# Tuning a nanobody against a Blautia Hpt domain-containing protein

The target, an Hpt domain-containing protein from Blautia (possibly one domain of it): MNLAECYGEMGADYQGTMQRLCSEKLIERIVLKFLEDPSFGQLQEGLEMHNHQQAFQAAHTLKGISQNLGFTKLGEASAELTDSLRKALDSTAYVQFEQVKSEYTTAIRTIEKYREGK

The starting binder, a 114-residue nanobody: QVQLVESGGGLVQAGGSLRLSCAASGSLFSSSIMGWYRQAPGKQRELVAAILLSGLIYYADSVKGRFTLSRDNAKNTVYLQMNSLKPEDTAVYYCNVQDGGSYWGQGTQVTVSS

The two are predicted to dock like this:
Amino acid sequence: MNLAECYGEMGADYQGTMQRLCSEKLIERIVLKFLEDPSFGQLQEGLEMHNHQQAFQAAHTLKGISQNLGFTKLGEASAELTDSLRKALDSTAYVQFEQVKSEYTTAIRTIEKYREGK
Amino acid sequence: QVQLVESGGGLVQAGGSLRLSCAASGSLFSSSIMGWYRQAPGKQRELVAAILLSGLIYYADSVKGRFTLSRDNAKNTVYLQMNSLKPEDTAVYYCNVQDGGSYWGQGTQVTVSS
């Protein structure tokens, strides 16, 4: 599986990301580095501990990373959660987190498959 | 919303050095990718170096070992130290920030004479 196929399997925007970053080697480095990014774990922890500031900061960071990488689905889910958390930590945020978790899980699984097939 | 100002370009003899700087307005470093691209006349813009939020730095093969990218988060500024310059490094150098969108500086000319 090549990098473009990895993006296709996740429903991510490879063409747009390539236009913005102008280097497949850079994109690959950032995509593989995403496996080590702590933002999702920090978001999950923040929500579990009812730490509004930690949850908001983590969601905002995850949104930014997702947008930079062209991870459209994860980016959109993270943006909705970020907008809700900017206002309050309530039941809406916990519901929206489930979509973020789903999209994150898909992204991680797909990137791991890409890495293993290199 | 983000404005980028490059400086430090100029004319230098082959083998010389220049240091480029790029100051960003706004609060964008926490999740941003910052980097330098260059474009020679008649060629496509190409990546020179980029630095991620994690501190991971990527260099194009053509500049690896000669150029060093660094950043000062307190000043929202990235620096490109360019050593052992070659005529092939002649280009307009652009600062770029990826942070929810793509933001470009105005460019600074680097000219390396033989």
């Amino acid at each position: 599986m090549n990098l473009a196929e990895c993006y296709g399997e996740m429903g991510a925007d490879y063409q747009g990301t390539m236009q913005r970053l102008c280097s497949e080697k850079l994109i690959e480095r950032i995509v593989l580095k995403f496996l080590e990014d702590p933002s999702f774990g920090q978001l999950q922890e923040g929500l579990e501990m009812h730490n509004h500031q930690q949850a908001f900061q983590a969601a905002h960071t995850l949104k930014g990373i997702s947008q930079n990488l062209g991870f459209t689905k994860l980016g959109e889910a993270s943006a909705e959660l970020t907008d809700s958390l900017r206002k309050a930590l309530d039941s809406t945020a916990y519901v929206q987190f489930e979509q973020v978790k789903s999209e994150y899980t898909t992204a991680i699984r797909t990137i791991e498959k890409y890495r293993e097939g290199k | 919303q983000v404005q980028l100002v490059e400086s430090g370009g100029g004319l230098v003899q082959a083998g010389g050095s220049l240091r480029l700087s790029c100051a960003a307005s706004g609060s964008l470093f926490s999740s941003s990718i910052m980097g330098w691209y260059r474009q020679a006349p008649g060629k496509q813009r190409e990546l020179v170096a980029a630095i991620l939020l994690s501190g991971l730095i990527y260099y194009a093969d053509s500049v690896k070992g000669r150029f060093t990218l660094s950043r000062d988060n307190a000043k929202n500024t990235v620096y490109l130290q360019m050593n052992s310059l070659k005529p092939e490094d002649t280009a307009v150098y652009y600062c770029n920030v990826q942070d929810g969108g793509s933001y470009w500086g105005q460019g600074t000319q680097v000219t390396v004479s033989s």

The site is mostly helical. It includes target Arg20, Leu21, Lys25, Leu26, Arg29, Ile30 and Lys33, a mix of basic and hydrophobic side chains, with Cys22 and Ser23 in a loop. A more polar stretch runs from target His60 to Asn68.

All structures and binding effects described here are computed rather than measured. Numbering is sequential along each chain, not by an antibody scheme. Every mutation is made in the binder, on the working design, meaning the best one so far.

## 1. Tyr58→Ser

What happens when CDR2 Tyr58 shrinks to serine? Predicted affinity is about the same, and the working design keeps tyrosine. The ring rests against target Lys25 and Leu26, whereas serine only grazes them and Arg29. Binder Ile57 gains a backbone hydrogen bond to target Arg29, which may offset the lost packing.

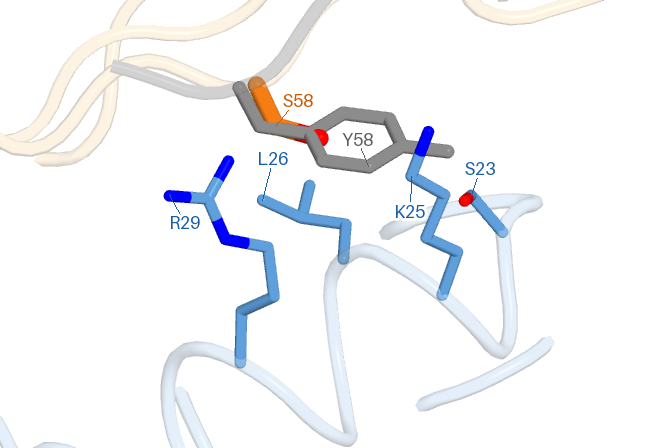
Tyr58→Ser, with the old side chain gray, the new one orange, and target Ser23, Lys25, Leu26 and Arg29 blue. Only one of the repeated predictions is pictured each time, with dashes for its possible hydrogen bonds; the text counts only contacts that most of the models share.

## 2. Tyr58→Trp

How does a larger ring fare at the same position? The design scores far below the working design and is dropped. Tyrosine lies against target Lys25 and Leu26, but the tryptophan variant yields no reliable binding pose. The indole may be too bulky for this spot.

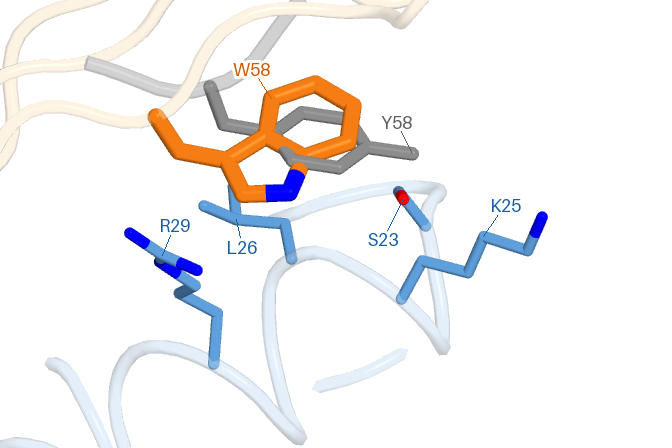
Tyr58→Trp beside target Ser23, Lys25, Leu26 and Arg29.

## 3. Ser32→Ala

Does removing the hydroxyl from CDR1 Ser32 matter? The mutation is predicted to boost binding, and Ala32 enters the working design. Serine and alanine both merely brush target Asn68, so the local contacts do not explain the gain. Elsewhere, binder Tyr58 now also leans on target Arg29.

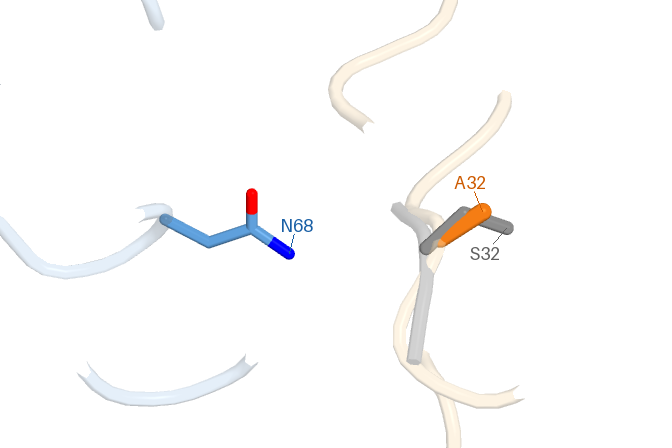
Ser32→Ala near target Asn68.

## 4. Gln98→Lys

What does lysine do in place of CDR3 Gln98? Predicted affinity is far lower, so glutamine stays. Glutamine hydrogen-bonds to the backbone and side chain of target Arg20 and nestles against Arg20 and Leu21. The lysine variant cannot be placed with confidence, perhaps because its positive charge is repelled by that arginine.

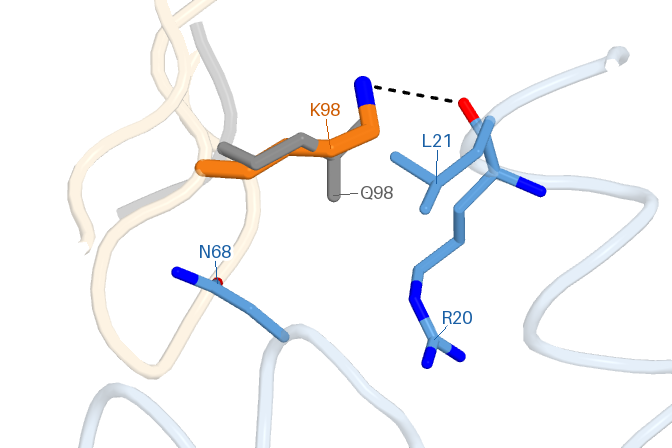
Gln98→Lys with target Arg20, Leu21 and Asn68.

## 5. Ile33→Arg

How does arginine compare with CDR1 Ile33? It ranks far lower and is discarded. Isoleucine sits against target Asn68, while arginine leaves the binding pose uncertain. A long, charged side chain probably fits poorly where a compact hydrophobic one was.

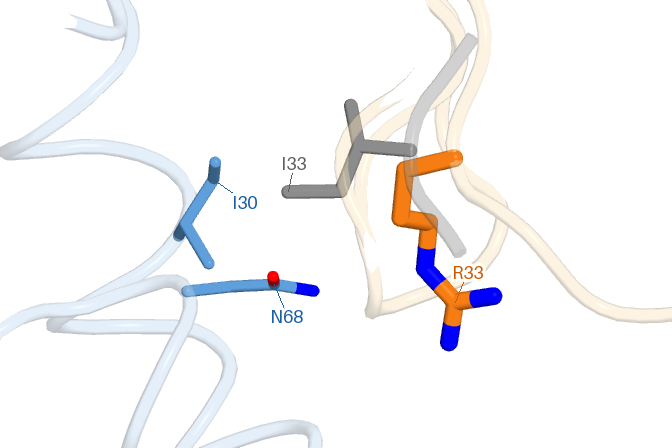
Ile33→Arg laid onto the earlier design's pose, with target Ile30 and Asn68.

## 6. Tyr58→Trp

With Ala32 in the binder, how does tryptophan do at position 58? It is again far inferior by the score, and tyrosine remains. Tyrosine now spans target Lys25, Leu26 and Arg29, while tryptophan still gives no dependable pose, consistent with a poor fit for the larger ring.

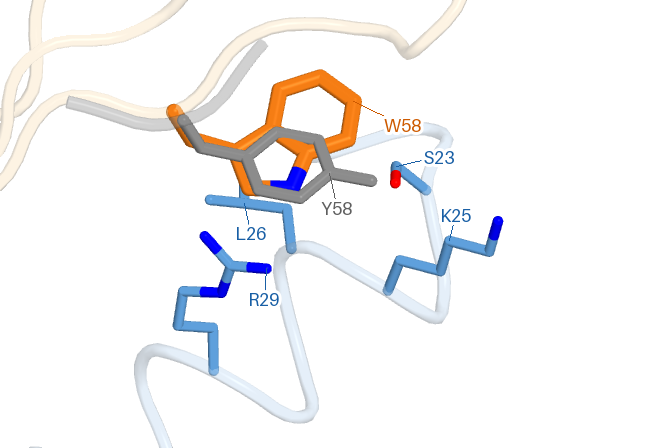
Tyr58→Trp among target Ser23, Lys25, Leu26 and Arg29.

## 7. Phe29→Ser

What follows from trading CDR1 Phe29 for a small polar residue? The design ranks higher, and Ser29 is carried forward alongside Ala32. Phenylalanine presses against target His60, which serine scarcely reaches, and binder Tyr58 also loses its packing against target Arg29. These losses do not explain the improvement, though the loop may settle more easily without the ring.

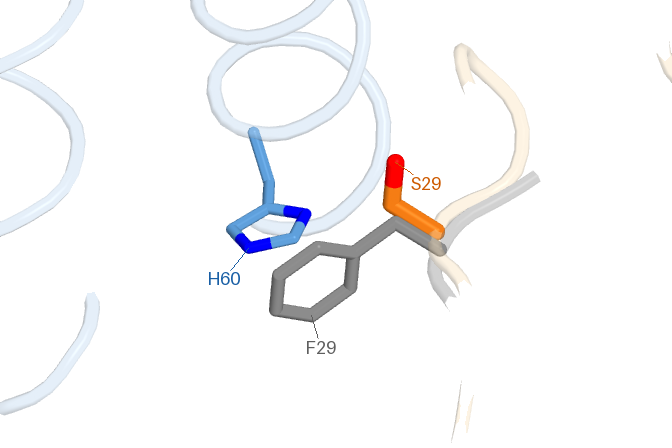
Phe29→Ser next to target His60.

## 8. Tyr58→Ala

What if Tyr58 is cut back to alanine? This is predicted to diminish binding greatly, and it is not kept. The ring that covered target Lys25 and Leu26 is gone, and no trustworthy pose emerges. Size alone cannot be the reason, since serine was tolerated. Serine's hydroxyl may matter, or the binder's intervening CDR1 mutations may.

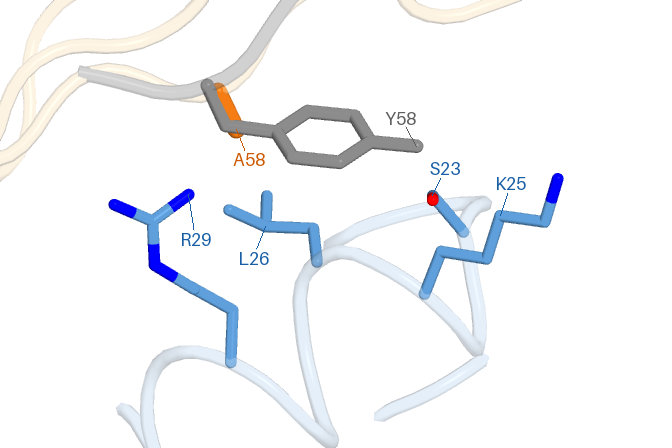
Tyr58→Ala laid onto the earlier design's pose, with target Ser23, Lys25, Leu26 and Arg29.

## 9. Gly100→Lys

What is the effect of giving CDR3 Gly100 a lysine side chain? The design scores far below the working design, which retains glycine. Glycine lightly touches target Gln67 and Asn68, and lysine only skims Asn68. Binder Ser30 also loses a hydrogen bond to target Thr61. The loop may need glycine's flexibility, or extra positive charge may suit this basic site poorly.

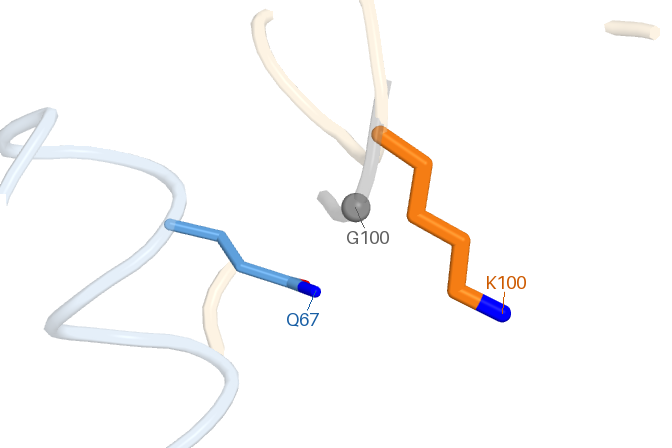
Gly100→Lys near target Gln67.

## 10. Leu52→Tyr

How does tyrosine perform in place of CDR2 Leu52? Predicted affinity is higher, and Tyr52 joins Ala32 and Ser29 in the working design. Leucine contacts target Ile30, while the longer tyrosine covers both Ile30 and Leu26. Fuller coverage of this hydrophobic patch is a likely source of the gain.

Nearby, binder Leu53 gains packing against target Ile65. At target Arg29, binder Tyr58 takes over from Leu56, and binder Lys64 brings a like charge close.

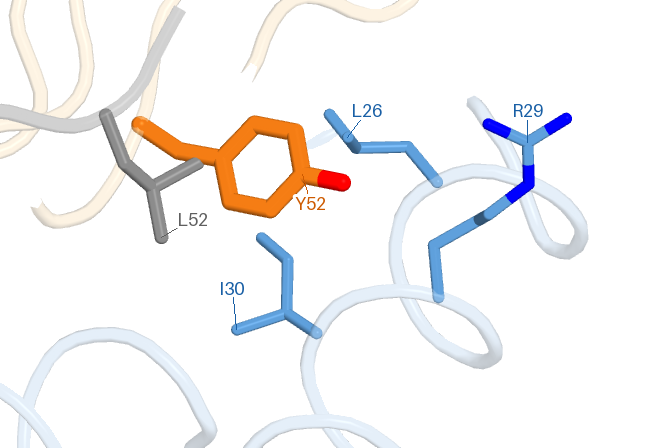
Leu52→Tyr with target Leu26, Arg29 and Ile30.

## 11. Ile33→Tyr

What does tyrosine do at CDR1 position 33? It is far inferior by the score, so isoleucine stays. The ring lies against target Leu21 and Leu26 instead of Asn68. Binder Leu53 picks up target Ile30, but binder Gln98 loses its packing against target Leu21. Together with the arginine result, this suggests that large residues here crowd the interface.

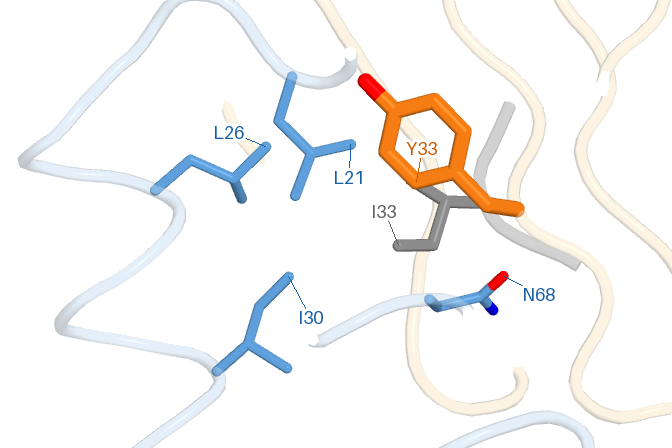
Ile33→Tyr amid target Leu21, Leu26, Ile30 and Asn68.

## 12. Gln98→Tyr

And tyrosine at CDR3 position 98? The design ranks far lower and is set aside. Tyrosine still packs against and hydrogen-bonds to target Arg20, and it reaches Asn68, but it gives up glutamine's bond to the Arg20 backbone and its Leu21 contact. Binder Ile33 shifts from target Asn68 to Leu21, and binder Ser102 comes away from target Arg20. The rigid ring appears to disturb its neighbors.

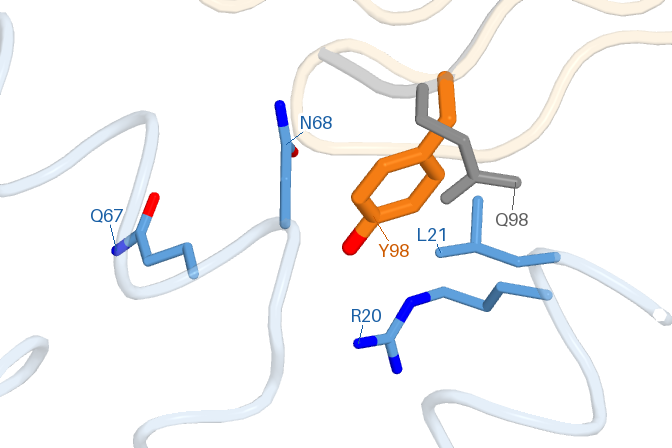
Gln98→Tyr with target Arg20, Leu21, Gln67 and Asn68.

## 13. Gln98→Phe

How does the same ring fare without its hydroxyl? Predicted affinity is far lower than with glutamine, which is retained. Phenylalanine lies against target Arg20 and Asn68, but lacks glutamine's hydrogen bonds to Arg20 and its contact with Leu21. Binder Ser102 again parts from target Arg20. Ring shape may be the shared problem.

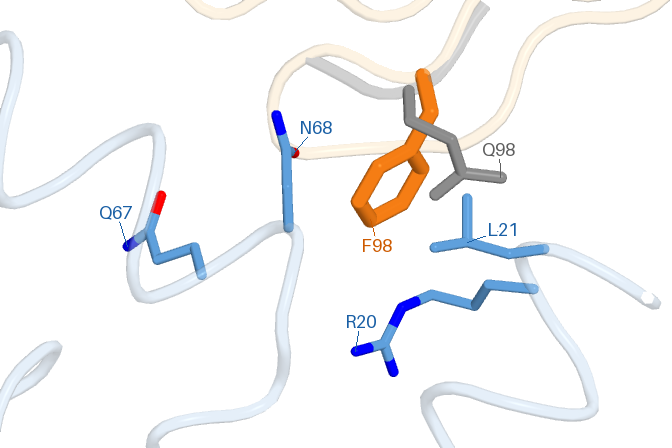
Gln98→Phe with target Arg20, Leu21, Gln67 and Asn68.

## 14. Gln98→Leu

What about leucine, which is nonpolar and close to glutamine in size? It scores about level, and the working design is unchanged. Leucine cannot hydrogen-bond to target Arg20, yet it preserves packing against Arg20 and Leu21 and adds Asn68. Binder Ile33 gains target Leu21, while binder Ser102 loses target Arg20. Well-fitted packing can apparently make up for the hydrogen bonds.

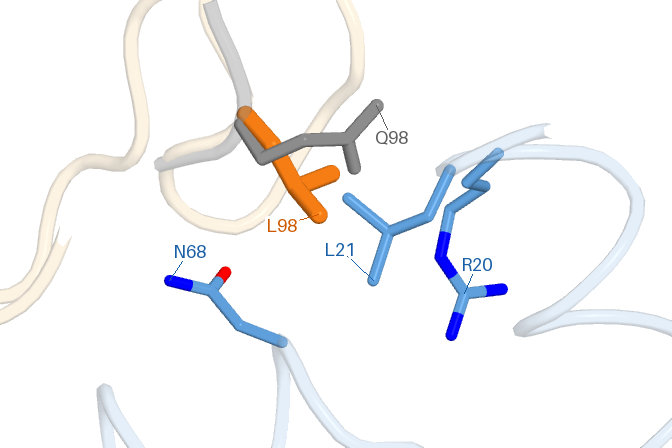
Gln98→Leu beside target Arg20, Leu21 and Asn68.

## 15. Tyr58→Glu

What does a negative charge do at CDR2 position 58? It is predicted to diminish binding, so tyrosine stays. Tyrosine rests on target Lys25, Leu26 and Arg29. Glutamate keeps the Lys25 and Leu26 packing and forms salt bridges with Lys25 and Arg29. Target Arg29 also gains packing from binder Leu56 and a backbone hydrogen bond from binder Ile57, and is no longer close to binder Lys64.

However, binder Tyr52 loses target Leu26, and binder Leu53 loses target Ile65. That hydrophobic packing may be worth more than salt bridges, which must compete with water.

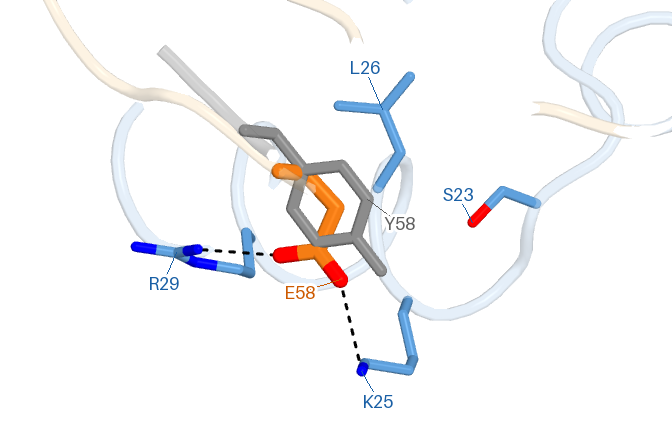
Tyr58→Glu with target Ser23, Lys25, Leu26 and Arg29.

## 16. Gln98→His

How does a small polar ring serve at position 98? Histidine scores far below glutamine and is not adopted. It maintains packing against target Arg20 and Leu21 but loses the hydrogen bonds to Arg20. Unlike leucine, it adds no packing against target Asn68, which may leave that loss uncompensated.

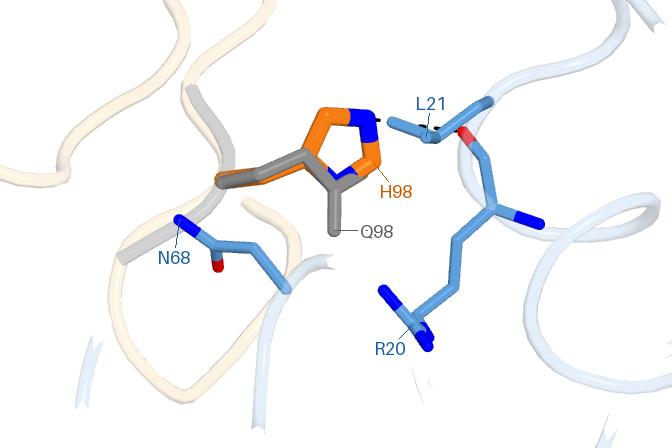
Gln98→His near target Arg20, Leu21 and Asn68.

## 17. Ser29→Thr

Does an extra methyl group at CDR1 position 29 make a difference? Predicted affinity is essentially unchanged, and serine stays. Threonine restores packing against target His60, which serine hardly touches. That contact therefore seems to matter little, and phenylalanine's disadvantage more likely came from the ring itself.

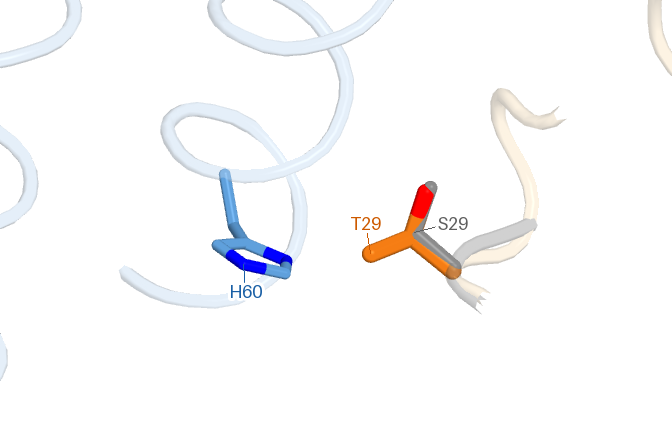
Ser29→Thr next to target His60.

## The best design and what the target wants

The best design overall: QVQLVESGGGLVQAGGSLRLSCAASGSLSSSAIMGWYRQAPGKQRELVAAIYLSGLIYYADSVKGRFTLSRDNAKNTVYLQMNSLKPEDTAVYYCNVQDGGSYWGQGTQVTVSS

It carries Phe29→Ser, Ser32→Ala and Leu52→Tyr. It is far superior to the start by the score, and its interface is predicted with confidence.

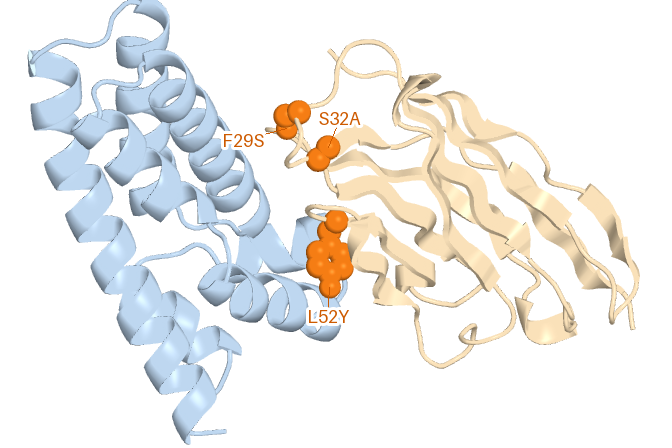
The whole final complex, with the target pale blue, the binder pale orange, and the side chains that differ from the start as orange spheres.

The predictions favor broad CDR2 packing around target Leu26. Binder Tyr52 covers target Leu26 and Ile30, while binder Tyr58 spans target Lys25, Leu26 and Arg29. Serine matches tyrosine at position 58 in the starting design, but glutamate ranks lower, and alanine and tryptophan far lower.

Against target Arg20 and Leu21, the predictions favor a medium-sized, uncharged side chain without a ring at binder position 98, either glutamine or leucine. Elsewhere in the binder, they prefer compact isoleucine at 33, alanine at 32, serine or threonine at 29, and glycine over lysine at 100.

Other modelled contacts remain untested by mutation. Binder Ser31 makes a backbone hydrogen bond to target Asn68, and binder Leu53 and Leu56 lie against target Lys33. In the framework, Tyr37 hydrogen-bonds to the backbone of target Leu21, Leu47 meets target Ser23 and Leu26, and Asp61 forms a salt bridge with target Lys25.

The predictions argue against positive charges at binder positions 33, 98 and 100, against aromatic rings at 33 and 98, and against gaining salt bridges at the cost of hydrophobic packing.